Engineer: The target is a TlpA family protein disulfide reductase from a Saprospirales bacterium, and the binder is a nanobody; both chains are numbered sequentially.
Target sequence: MKIILVALGLLLGANFSDAGDFAQKADRVSKVDVLNFDELEPMLCPERAGEETMVVNFFATWCQPCVKEMPYFLELYEEYREEGLRFIIVSLDFPQHLESRLLPFIEENNIEVEVYLLDDTRQNYWIPKVSEDWSGSIPATIVCNGEVRKFYEREFHNTGELKEVVDPLLFN
Starting binder: QVQLVESGGGLVQPRGSLRLSCAASGFTVSNAAISWYRQAPGKEREMVSTIFGDGSETNYSDSVKGRFTISRDNAKNTVYLHMNSLKPEDTAVYYCNAYLPRDLPWGQGTQVTVSS

Predicted complex (target, then binder):
């Protein structure tokens, strides 16, 4: 949230900030890739990332517990981005709702991390490939570095709970 | 185990009404996107309507807009399809299914027959 305030100083001169904000807003809104699972899978915990710690969160804008926990993931990312944490959001929203639901959600929450929309109706194919025991219920989260991969089929209720599962991989 | 069970079908006159029920077990309907489908004899199964997990958004095929309403009762873990102004072309077996969870089998469906 760093720059709305520069716009505050420009409350009287909103035109100056509007041009800049408009350009950035348009770029961000246009950058959600829609992928099938074969395209998405190589991006989830890639072996070449070495010991890079990655958090992958599966959510949808229509999933109330997913939306409720999202601020904690964003807080974790802001705290740990300088420590090398990578955070990827995978949306299971229907593709026809990209513009009506997902993009507005991204904008409203100032989400600047990678977001992909998974468009793949073969749930019995890709759900087990994410985690053998996953029921398919969301929210669900992968926490990994190149050698360790953990899967959590649950809602996180605060940032501390996220740190409990991320810290061992990020700081060791 | 997860399943959805359809009920509430029957024989009805044109311009009549029915309410179909989709009862879920093994998962919570408010955490899923639940869709009604129908399959007429000799045709492929087609989506009719969807209700999303927060209940604030619904979707309808063009053929049923204005006549059908999808709704949910979280306490009963059940999704409904309220069908009004029924036409003979609405005759089909109606099914519900969900995008998630995995391994959710199709139910037996519930027959809706609109007489002439």
């Amino acid at each position: 949230m760093k720059i709305i305030l520069v716009a505050l100083g420009l409350l009287l001169g909103a035109n100056f900030s509007d041009a800049g904000d408009f350009a950035q807003k348009a770029d961000r809104v246009s950058k959600v890739d829609v992928l099938n699972f074969d395209e998405l899978e190589p991006m989830l915990c890639p072996e070449r990332a070495g010991e890079e710690t990655m958090v992958v969160n599966f959510f949808a804008t229509w999933c109330q517990p997913c939306v409720k926990e999202m601020p904690y993931f964003l807080e974790l990312y802001e705290e740990y981005r300088e420590e090398g944490l990578r955070f990827i959001i995978v949306s299971l929203d229907f593709p026809q709702h990209l513009e009506s639901r997902l993009l507005p959600f991204i904008e409203e929450n100032n989400i600047e991390v990678e977001v992909y929309l998974l468009d793949d109706t073969r749930q019995n194919y890709w759900i087990p490939k994410v985690s053998e025991d996953w029921s398919g219920s969301i929210p669900a989260t992968i926490v990994c570095n190149g050698e360790v991969r953990k899967f959590y089929e649950r809602e996180f209720h605060n940032t501390g709970e996220l740190k409990e599962v991320v810290d061992p991989l990020l700081f060791n | 185990q997860v399943q959805l069970v359809e009920s509430g079908g029957g024989l009805v006159q044109p311009r009549g009404s029915l309410r179909l029920s989709c009862a879920a077990s093994g998962f919570t309907v408010s955490n899923a996107a639940i869709s009604w489908y129908r399959q007429a004899p000799g045709k492929e199964r087609e989506m009719v309507s969807t209700i999303f997990g927060d209940g604030s958004e619904t979707n309808y095929s063009d053929s049923v807009k204005g006549r059908f309403t999808i709704s949910r009762d979280n306490a009963k873990n059940t999704v409904y399809l309220h069908m009004n102004s029924l036409k003979p072309e609405d005759t089909a077996v109606y099914y519900c299914n969900a995008y998630l969870p995995r391994d959710l089998p199709w139910g037996q469906g519930t027959q809706v027959t609109v007489s002439s």
All structures and binding effects discussed here are computed, none measured. In trial 1, is D103W, in CDR3, tolerated without loss of affinity?

Analyst: No, some affinity is predicted to be lost, so Asp103 stays. Its backbone hydrogen-bonds to the target's Asn124, and no reliable contact is modelled for Trp103. The original bond doesn't use the side chain, so the likelier problem is fitting a large aromatic where a small acid sat.

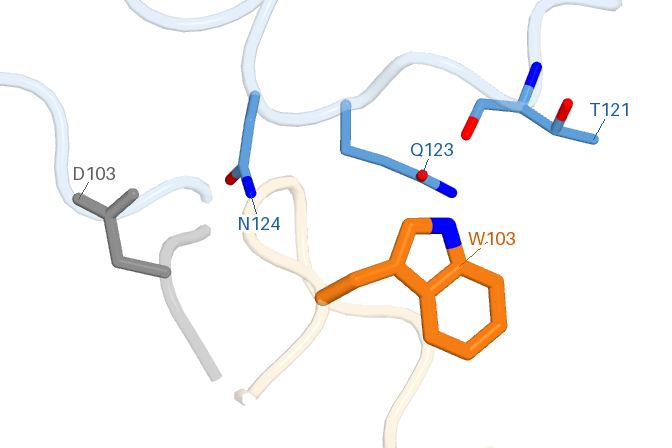
Close-up of D103W near the target's Thr121, Gln123 and Asn124, with the old side chain gray, the new one orange and target residues blue. Only one of the repeated predictions is pictured each time, with dashes for its possible hydrogen bonds; a bond that most other predictions lack is treated as absent in the text.

Engineer: Trial 2 pairs N31S in CDR1 with P101L in CDR3. Do they improve binding, or are they a liability?

Analyst: The pair is predicted to improve binding, and both mutations join the current lead. Asn31 has only light contact with the target's Trp62 and Pro65, while Ser31 sits firmly against Pro65. Pro101 grazes Ser135; Leu101 packs against Ser137. The whole pose also shifts: binder Gly53 gains a backbone-to-backbone hydrogen bond with Trp62, and Tyr99 moves from Leu92 to Trp62. The larger, greasy leucine may help, but the trial can't separate the two changes.

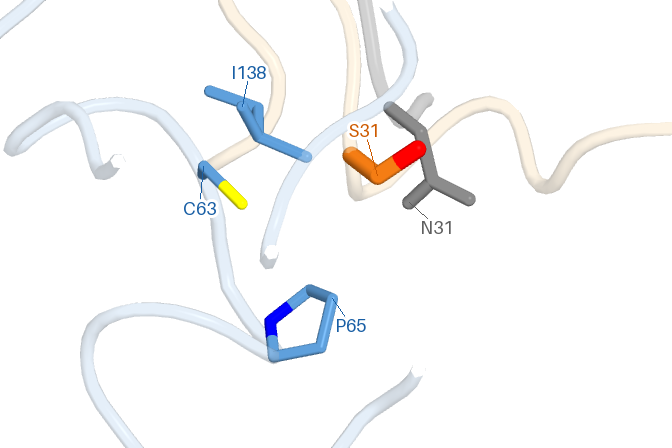
Close-up of N31S beside the target's Cys63, Pro65 and Ile138.

Engineer: What happens to affinity for the target when T58E, in CDR2, is introduced into the binder in trial 3?

Analyst: Affinity is predicted to rise, and Glu58 is carried forward. Thr58 has no lasting contact with the target, whereas Glu58 hydrogen-bonds to His97. A longer, acidic side chain plausibly suits that polar neighbour. Binder Leu100 also gains a backbone hydrogen bond to Gln123.

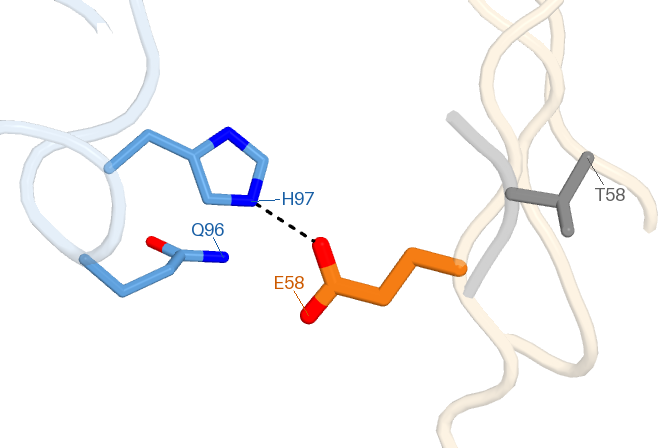
Close-up of T58E beside the target's Gln96 and His97.

Engineer: Trial 4 is G53K, also in CDR2. How does binding shift, if at all?

Analyst: It shifts sharply downward in the predictions, so Gly53 stays. Gly53 pairs backbone to backbone with the target's Trp62, and the model places Lys53 too uncertainly to assign it any contact. Glycine has no side chain, so there may simply be no room for one here.

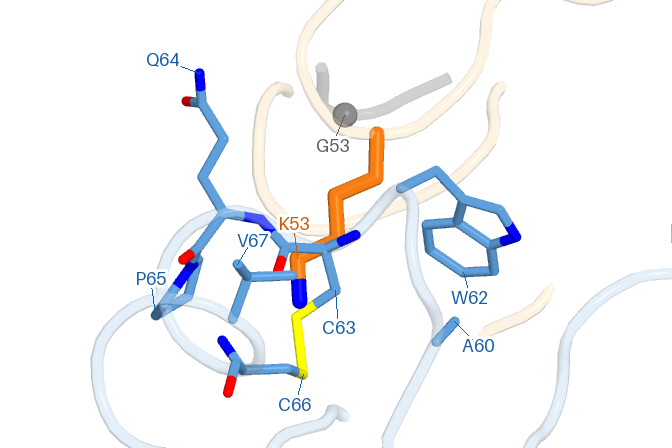
Close-up of G53K near the target's Trp62, Cys63, Gln64 and Pro65.

Engineer: Trial 5 combines V29I and S31G in CDR1 with E57V in CDR2. Do they compromise recognition of the target?

Analyst: No, recognition is predicted to improve, and all three enter the current lead. The contacts don't explain why. Residues 29 and 57 have no lasting target contact before or after. At 31, serine's packing on Pro65 gives way to glycine's light touches on Trp62, Cys63, Gln64, Pro65 and Ile138. None of the three can be credited separately.

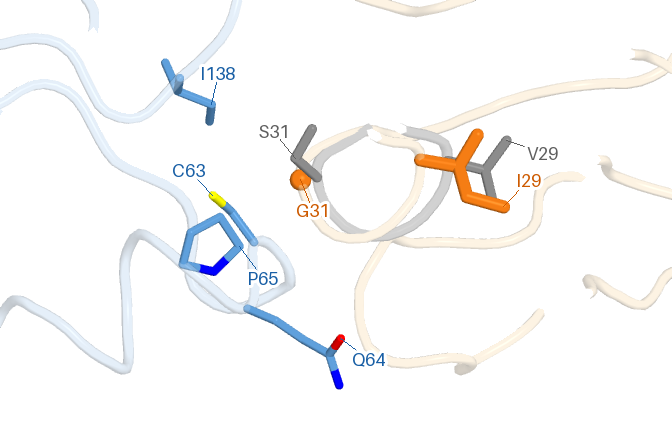
Close-up of S31G and V29I near the target's Cys63, Gln64, Pro65 and Ile138.

Engineer: In trial 6, are E58L in CDR2 and Y99D in CDR3 tolerated together without loss of affinity?

Analyst: No, a large loss is predicted, and the current lead is unchanged. Leu58 gives up glutamate's hydrogen bond to His97 and packs on Phe94 instead. Tyr99 packs on Trp62 and Phe94, but Asp99 makes only faint contact with Phe94 and Gln123. Swapping an aromatic ring for a charge probably suits this aromatic patch poorly, though the damage can't be divided between the two mutations.

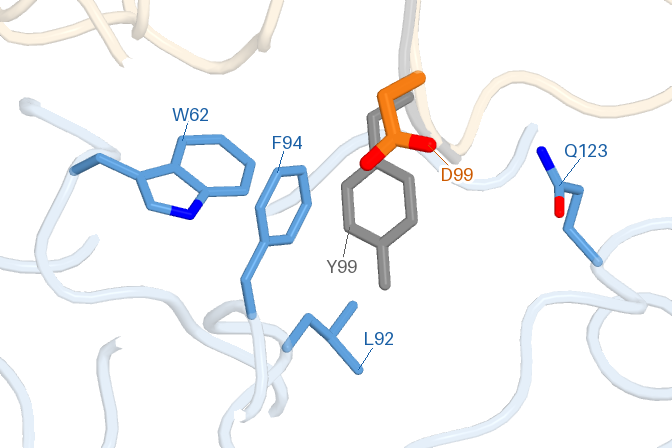
Close-up of Y99D near the target's Trp62, Leu92, Phe94 and Gln123.

Engineer: Trial 7 is R102M, in CDR3. Does it improve binding, or is it a liability?

Analyst: It's a predicted liability, so Arg102 stays. The arginine side chain hydrogen-bonds to the backbones of the target's Glu132 and Trp134, and methionine loses both bonds. Met102 still packs on Ile127 and Pro128, adds Asn124, and keeps the backbone pairing with Ser135. The likely cost is the lost polar reach, since the greasy contacts survive.

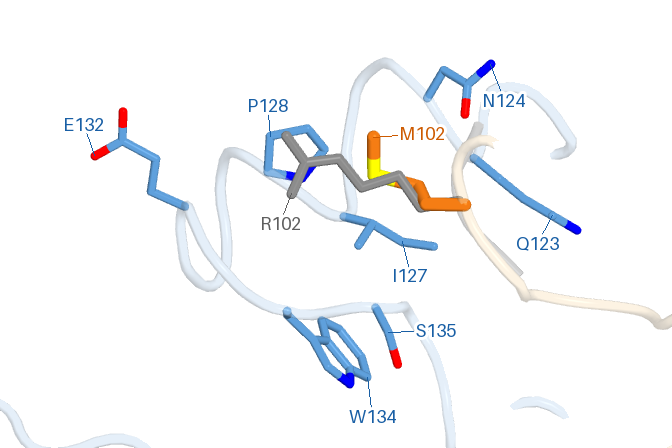
Close-up of R102M near the target's Ile127, Pro128, Glu132, Trp134 and Ser135.

Engineer: What happens to affinity in trial 8, when G31F in CDR1 and G53R in CDR2 are introduced together?

Analyst: Affinity is predicted to fall steeply, and both glycines stay. Gly31 touches the target lightly and Gly53 pairs with Trp62's backbone; neither replacement can be placed with confidence. Two bulky side chains probably crowd a close-fitting surface, but the trial doesn't show which does more harm.

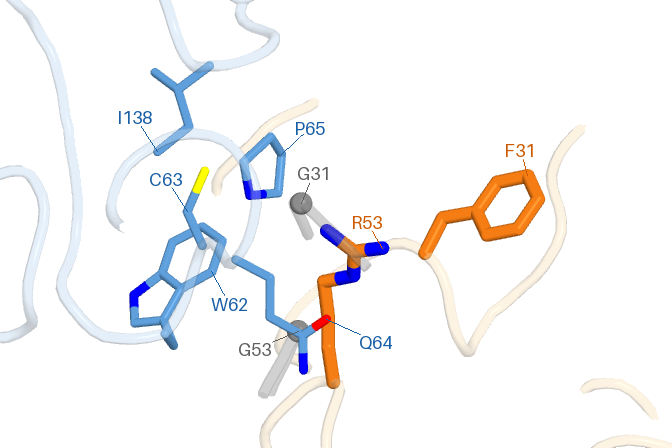
Close-up of G53R and G31F near the target's Trp62, Cys63, Gln64, Pro65 and Ile138.

Engineer: Trial 9 tries a smaller, uncharged side chain at the same CDR2 position, G53N. How does binding shift, if at all?

Analyst: It shifts far downward in the predictions, and Gly53 stays. The backbone pairing with Trp62 is again replaced by a contact too uncertain to read. Since asparagine carries no charge, charge alone can't account for the losses at 53; the presence of any side chain is a simpler explanation.

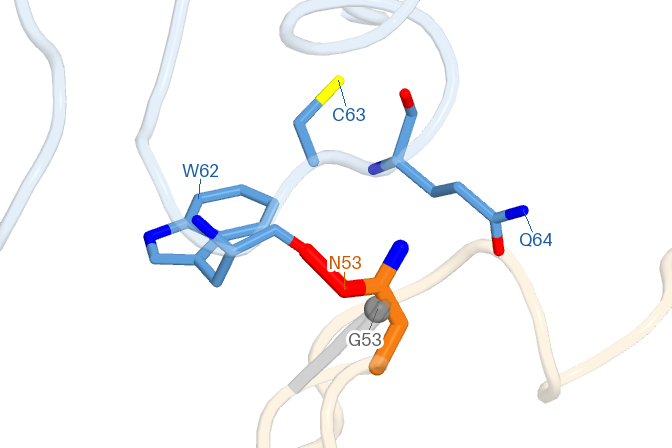
Close-up of G53N near the target's Trp62, Cys63 and Gln64.

Engineer: Trial 10 joins F52D in CDR2 with L100I and R102N in CDR3. Is recognition compromised?

Analyst: Yes, severely, by prediction, and none of the three is kept. Phe52 packs on the target's Trp62, Phe94 and His97. Leu100 packs on Leu92, Trp126 and Ile138, and its backbone bonds to Gln123. Arg102 holds the backbones of Glu132 and Trp134. No replacement has a dependable modelled contact. An acid in place of Phe52 is a plausible problem among aromatics, but the three effects are inseparable.

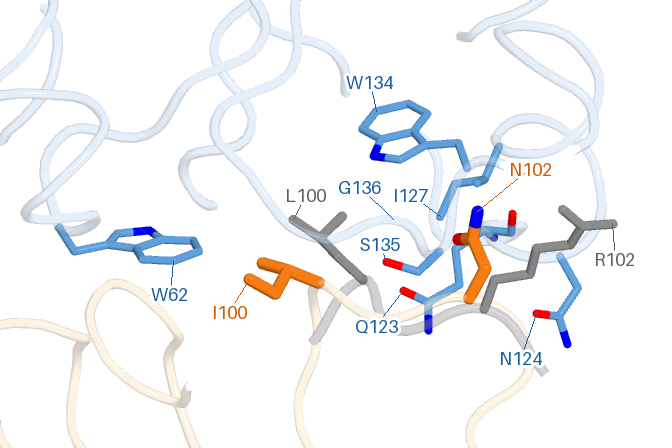
Close-up of R102N and L100I near the target's Gln123, Asn124, Ile127, Trp134 and Ser135.

Engineer: Trial 11 changes CDR3 position 100 alone, with L100M. Is it tolerated without loss of affinity?

Analyst: Yes, and affinity is even predicted to improve, so Met100 joins the current lead. Its own contacts shrink: it packs on the target's Trp126 but gives up Leu92, Ile138 and the backbone bond to Gln123. Nearby, Leu101 gains packing on Gly136 and Arg102 on Ser135. Those gains may compensate, but the contacts don't clearly explain the result.

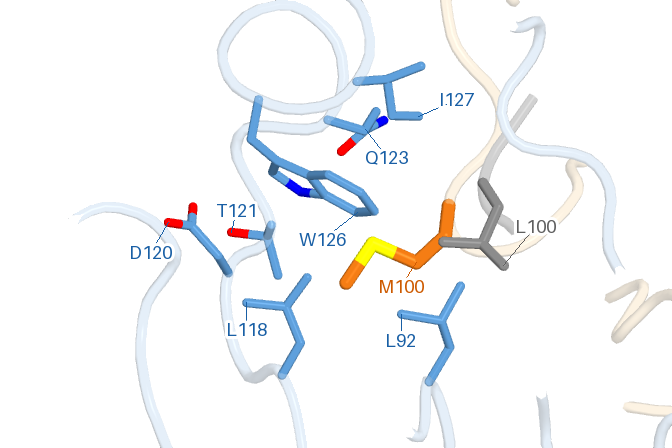
Close-up of L100M near the target's Leu92, Gln123, Trp126 and Ile127.

Engineer: Trial 12 is Y99I, in CDR3. Does it improve binding, or is it a liability?

Analyst: It's a serious liability in the predictions, and Tyr99 stays. Ile99 still packs on Phe94 and gains a backbone hydrogen bond to Gln123, but loses Trp62. Met100 swings from Trp126 to Trp62 and Phe94, and Ser56 loses its hydrogen bond to Arg101. Isoleucine is greasy but not aromatic, so the ring itself probably matters here.

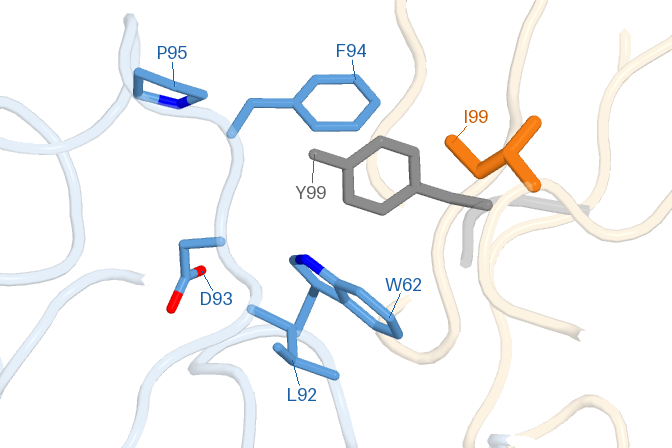
Close-up of Y99I near the target's Trp62, Leu92 and Phe94.

Engineer: Trial 13 puts three mutations in CDR2: G53P, D54W and S56R. What happens to affinity?

Analyst: Affinity is predicted to fall dramatically, and all three are dropped. Asp54 pairs with Trp62's backbone, packs on that residue and forms a salt bridge with Arg101, to which Ser56 also hydrogen-bonds. None of the new residues can be placed reliably. Losing an acid and adding an arginine near the target's Arg101 is unfavourable on charge grounds, but Pro53 may be just as much to blame.

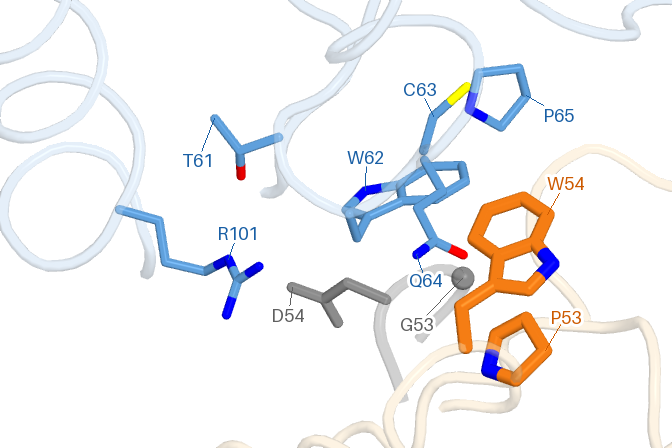
Close-up of D54W and G53P near the target's Trp62, Cys63, Gln64 and Arg101.

Engineer: Trial 14 is S56D alone. How does binding shift, if at all?

Analyst: It isn't predicted to shift noticeably, so the current lead keeps Ser56. Asp56 exchanges serine's hydrogen bond to Arg101 for a salt bridge. Asp54 already pairs with that arginine, which may be why a second acid adds little.

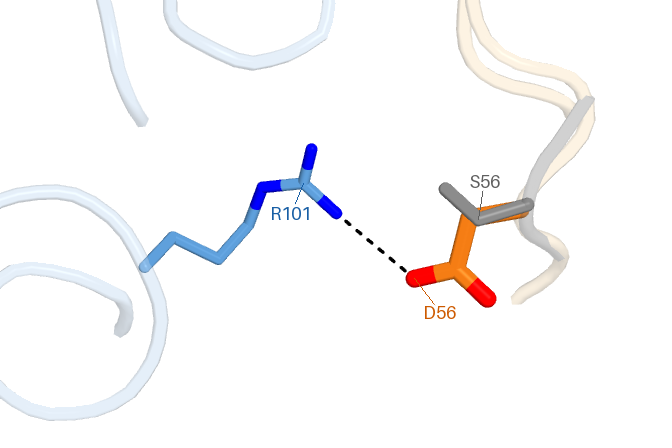
Close-up of S56D beside the target's Arg101.

Engineer: Trial 15 pairs F52R with S56E, both in CDR2. Do they compromise recognition?

Analyst: Yes, drastically, in the predictions, and neither is kept. Phe52's packing on Trp62, Phe94 and His97 and Ser56's bond to Arg101 both give way to contacts too uncertain to read. Because an acid at 56 is neutral in trial 14, suspicion falls on replacing the aromatic Phe52 with a charge, though glutamate isn't aspartate and the pair isn't separated.

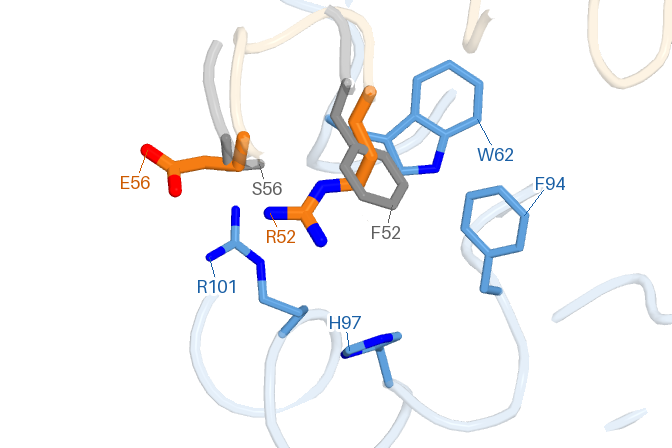
Close-up of F52R and S56E near the target's Trp62, Phe94, His97 and Arg101.

Engineer: In trial 16, is G31R, in CDR1, tolerated without loss of affinity?

Analyst: No, a heavy loss is predicted, and Gly31 stays. The Arg31 side chain does hydrogen-bond to the backbone of Ile138. Meanwhile Ser30 loses its backbone pairing with and packing on Gln64, and Gly53 loses its pairing with Trp62. The long side chain probably disturbs a close fit, costing more than its new bond returns.

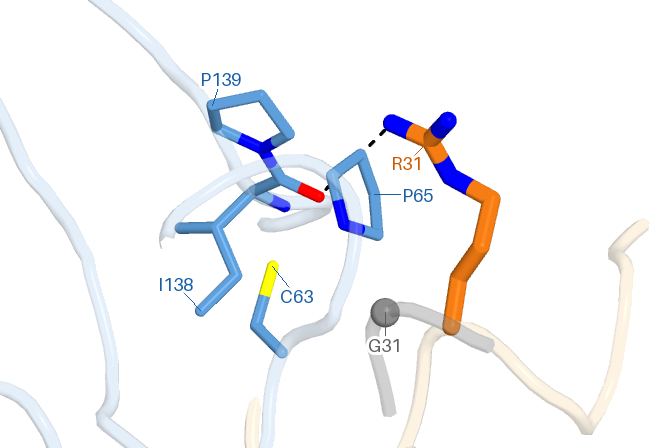
Close-up of G31R near the target's Cys63, Pro65 and Ile138.

Engineer: Trial 17 repeats G53N, now with Met100 in the current lead. Does it improve binding, or is it a liability?

Analyst: It's again a major predicted liability, and Gly53 stays. The pairing with Trp62 is lost from the confident contacts, as before. The change at position 100 doesn't rescue it, which fits a lack of space for a side chain at 53.

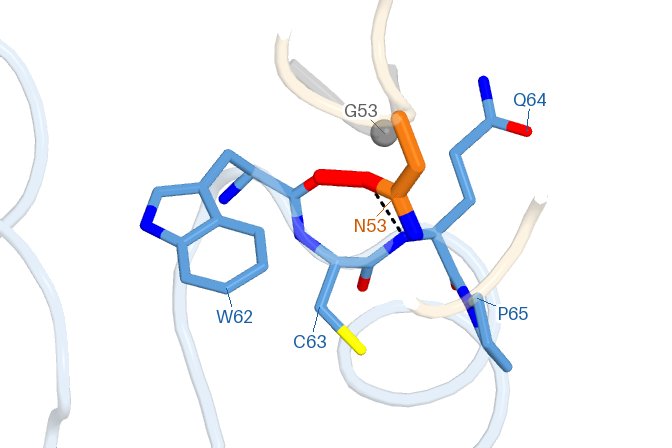
Close-up of G53N near the target's Trp62, Cys63, Gln64 and Pro65.

Engineer: Which design ends up best?

Analyst: The one from trial 11, carrying V29I, N31G, E57V, T58E, L100M and P101L relative to the start. It is predicted to bind far better than the starting design.
Final binder: QVQLVESGGGLVQPRGSLRLSCAASGFTISGAAISWYRQAPGKEREMVSTIFGDGSVENYSDSVKGRFTISRDNAKNTVYLHMNSLKPEDTAVYYCNAYMLRDLPWGQGTQVTVSS

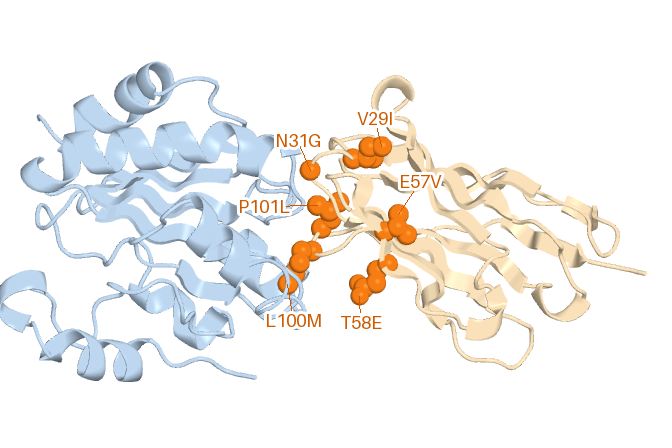
The whole final complex, target pale blue and binder pale orange, with side chains that differ from the start as orange spheres.

Engineer: So what does this target want from a binder?

Analyst: The predictions favor an aromatic patch, a few well-placed polar groups and very little bulk where the chains run close. Tyr99 should stay aromatic against Trp62 and Phe94: isoleucine fails alone, and aspartate fails alongside another change. Phe52 likely belongs to the same patch, though its charged replacements were only tried in combinations.

Position 53 should be glycine; lysine and asparagine each fail alone, and arginine and proline fail in company. Position 31 favors something small: serine and glycine both appear in improved designs, while arginine fails alone and phenylalanine fails in a pair.

Around the target's Arg101, keep Asp54's negative charge, although its only replacement came with two others. Ser56 can be serine or aspartate. Glu58 suits His97. In CDR3, Arg102 earns its place by reaching the backbones of Glu132 and Trp134, Met100 is favored over leucine beside Trp126, and Leu101 packs on Gly136 and Ser137, though its benefit was never isolated. Avoid a bulky aromatic at 103.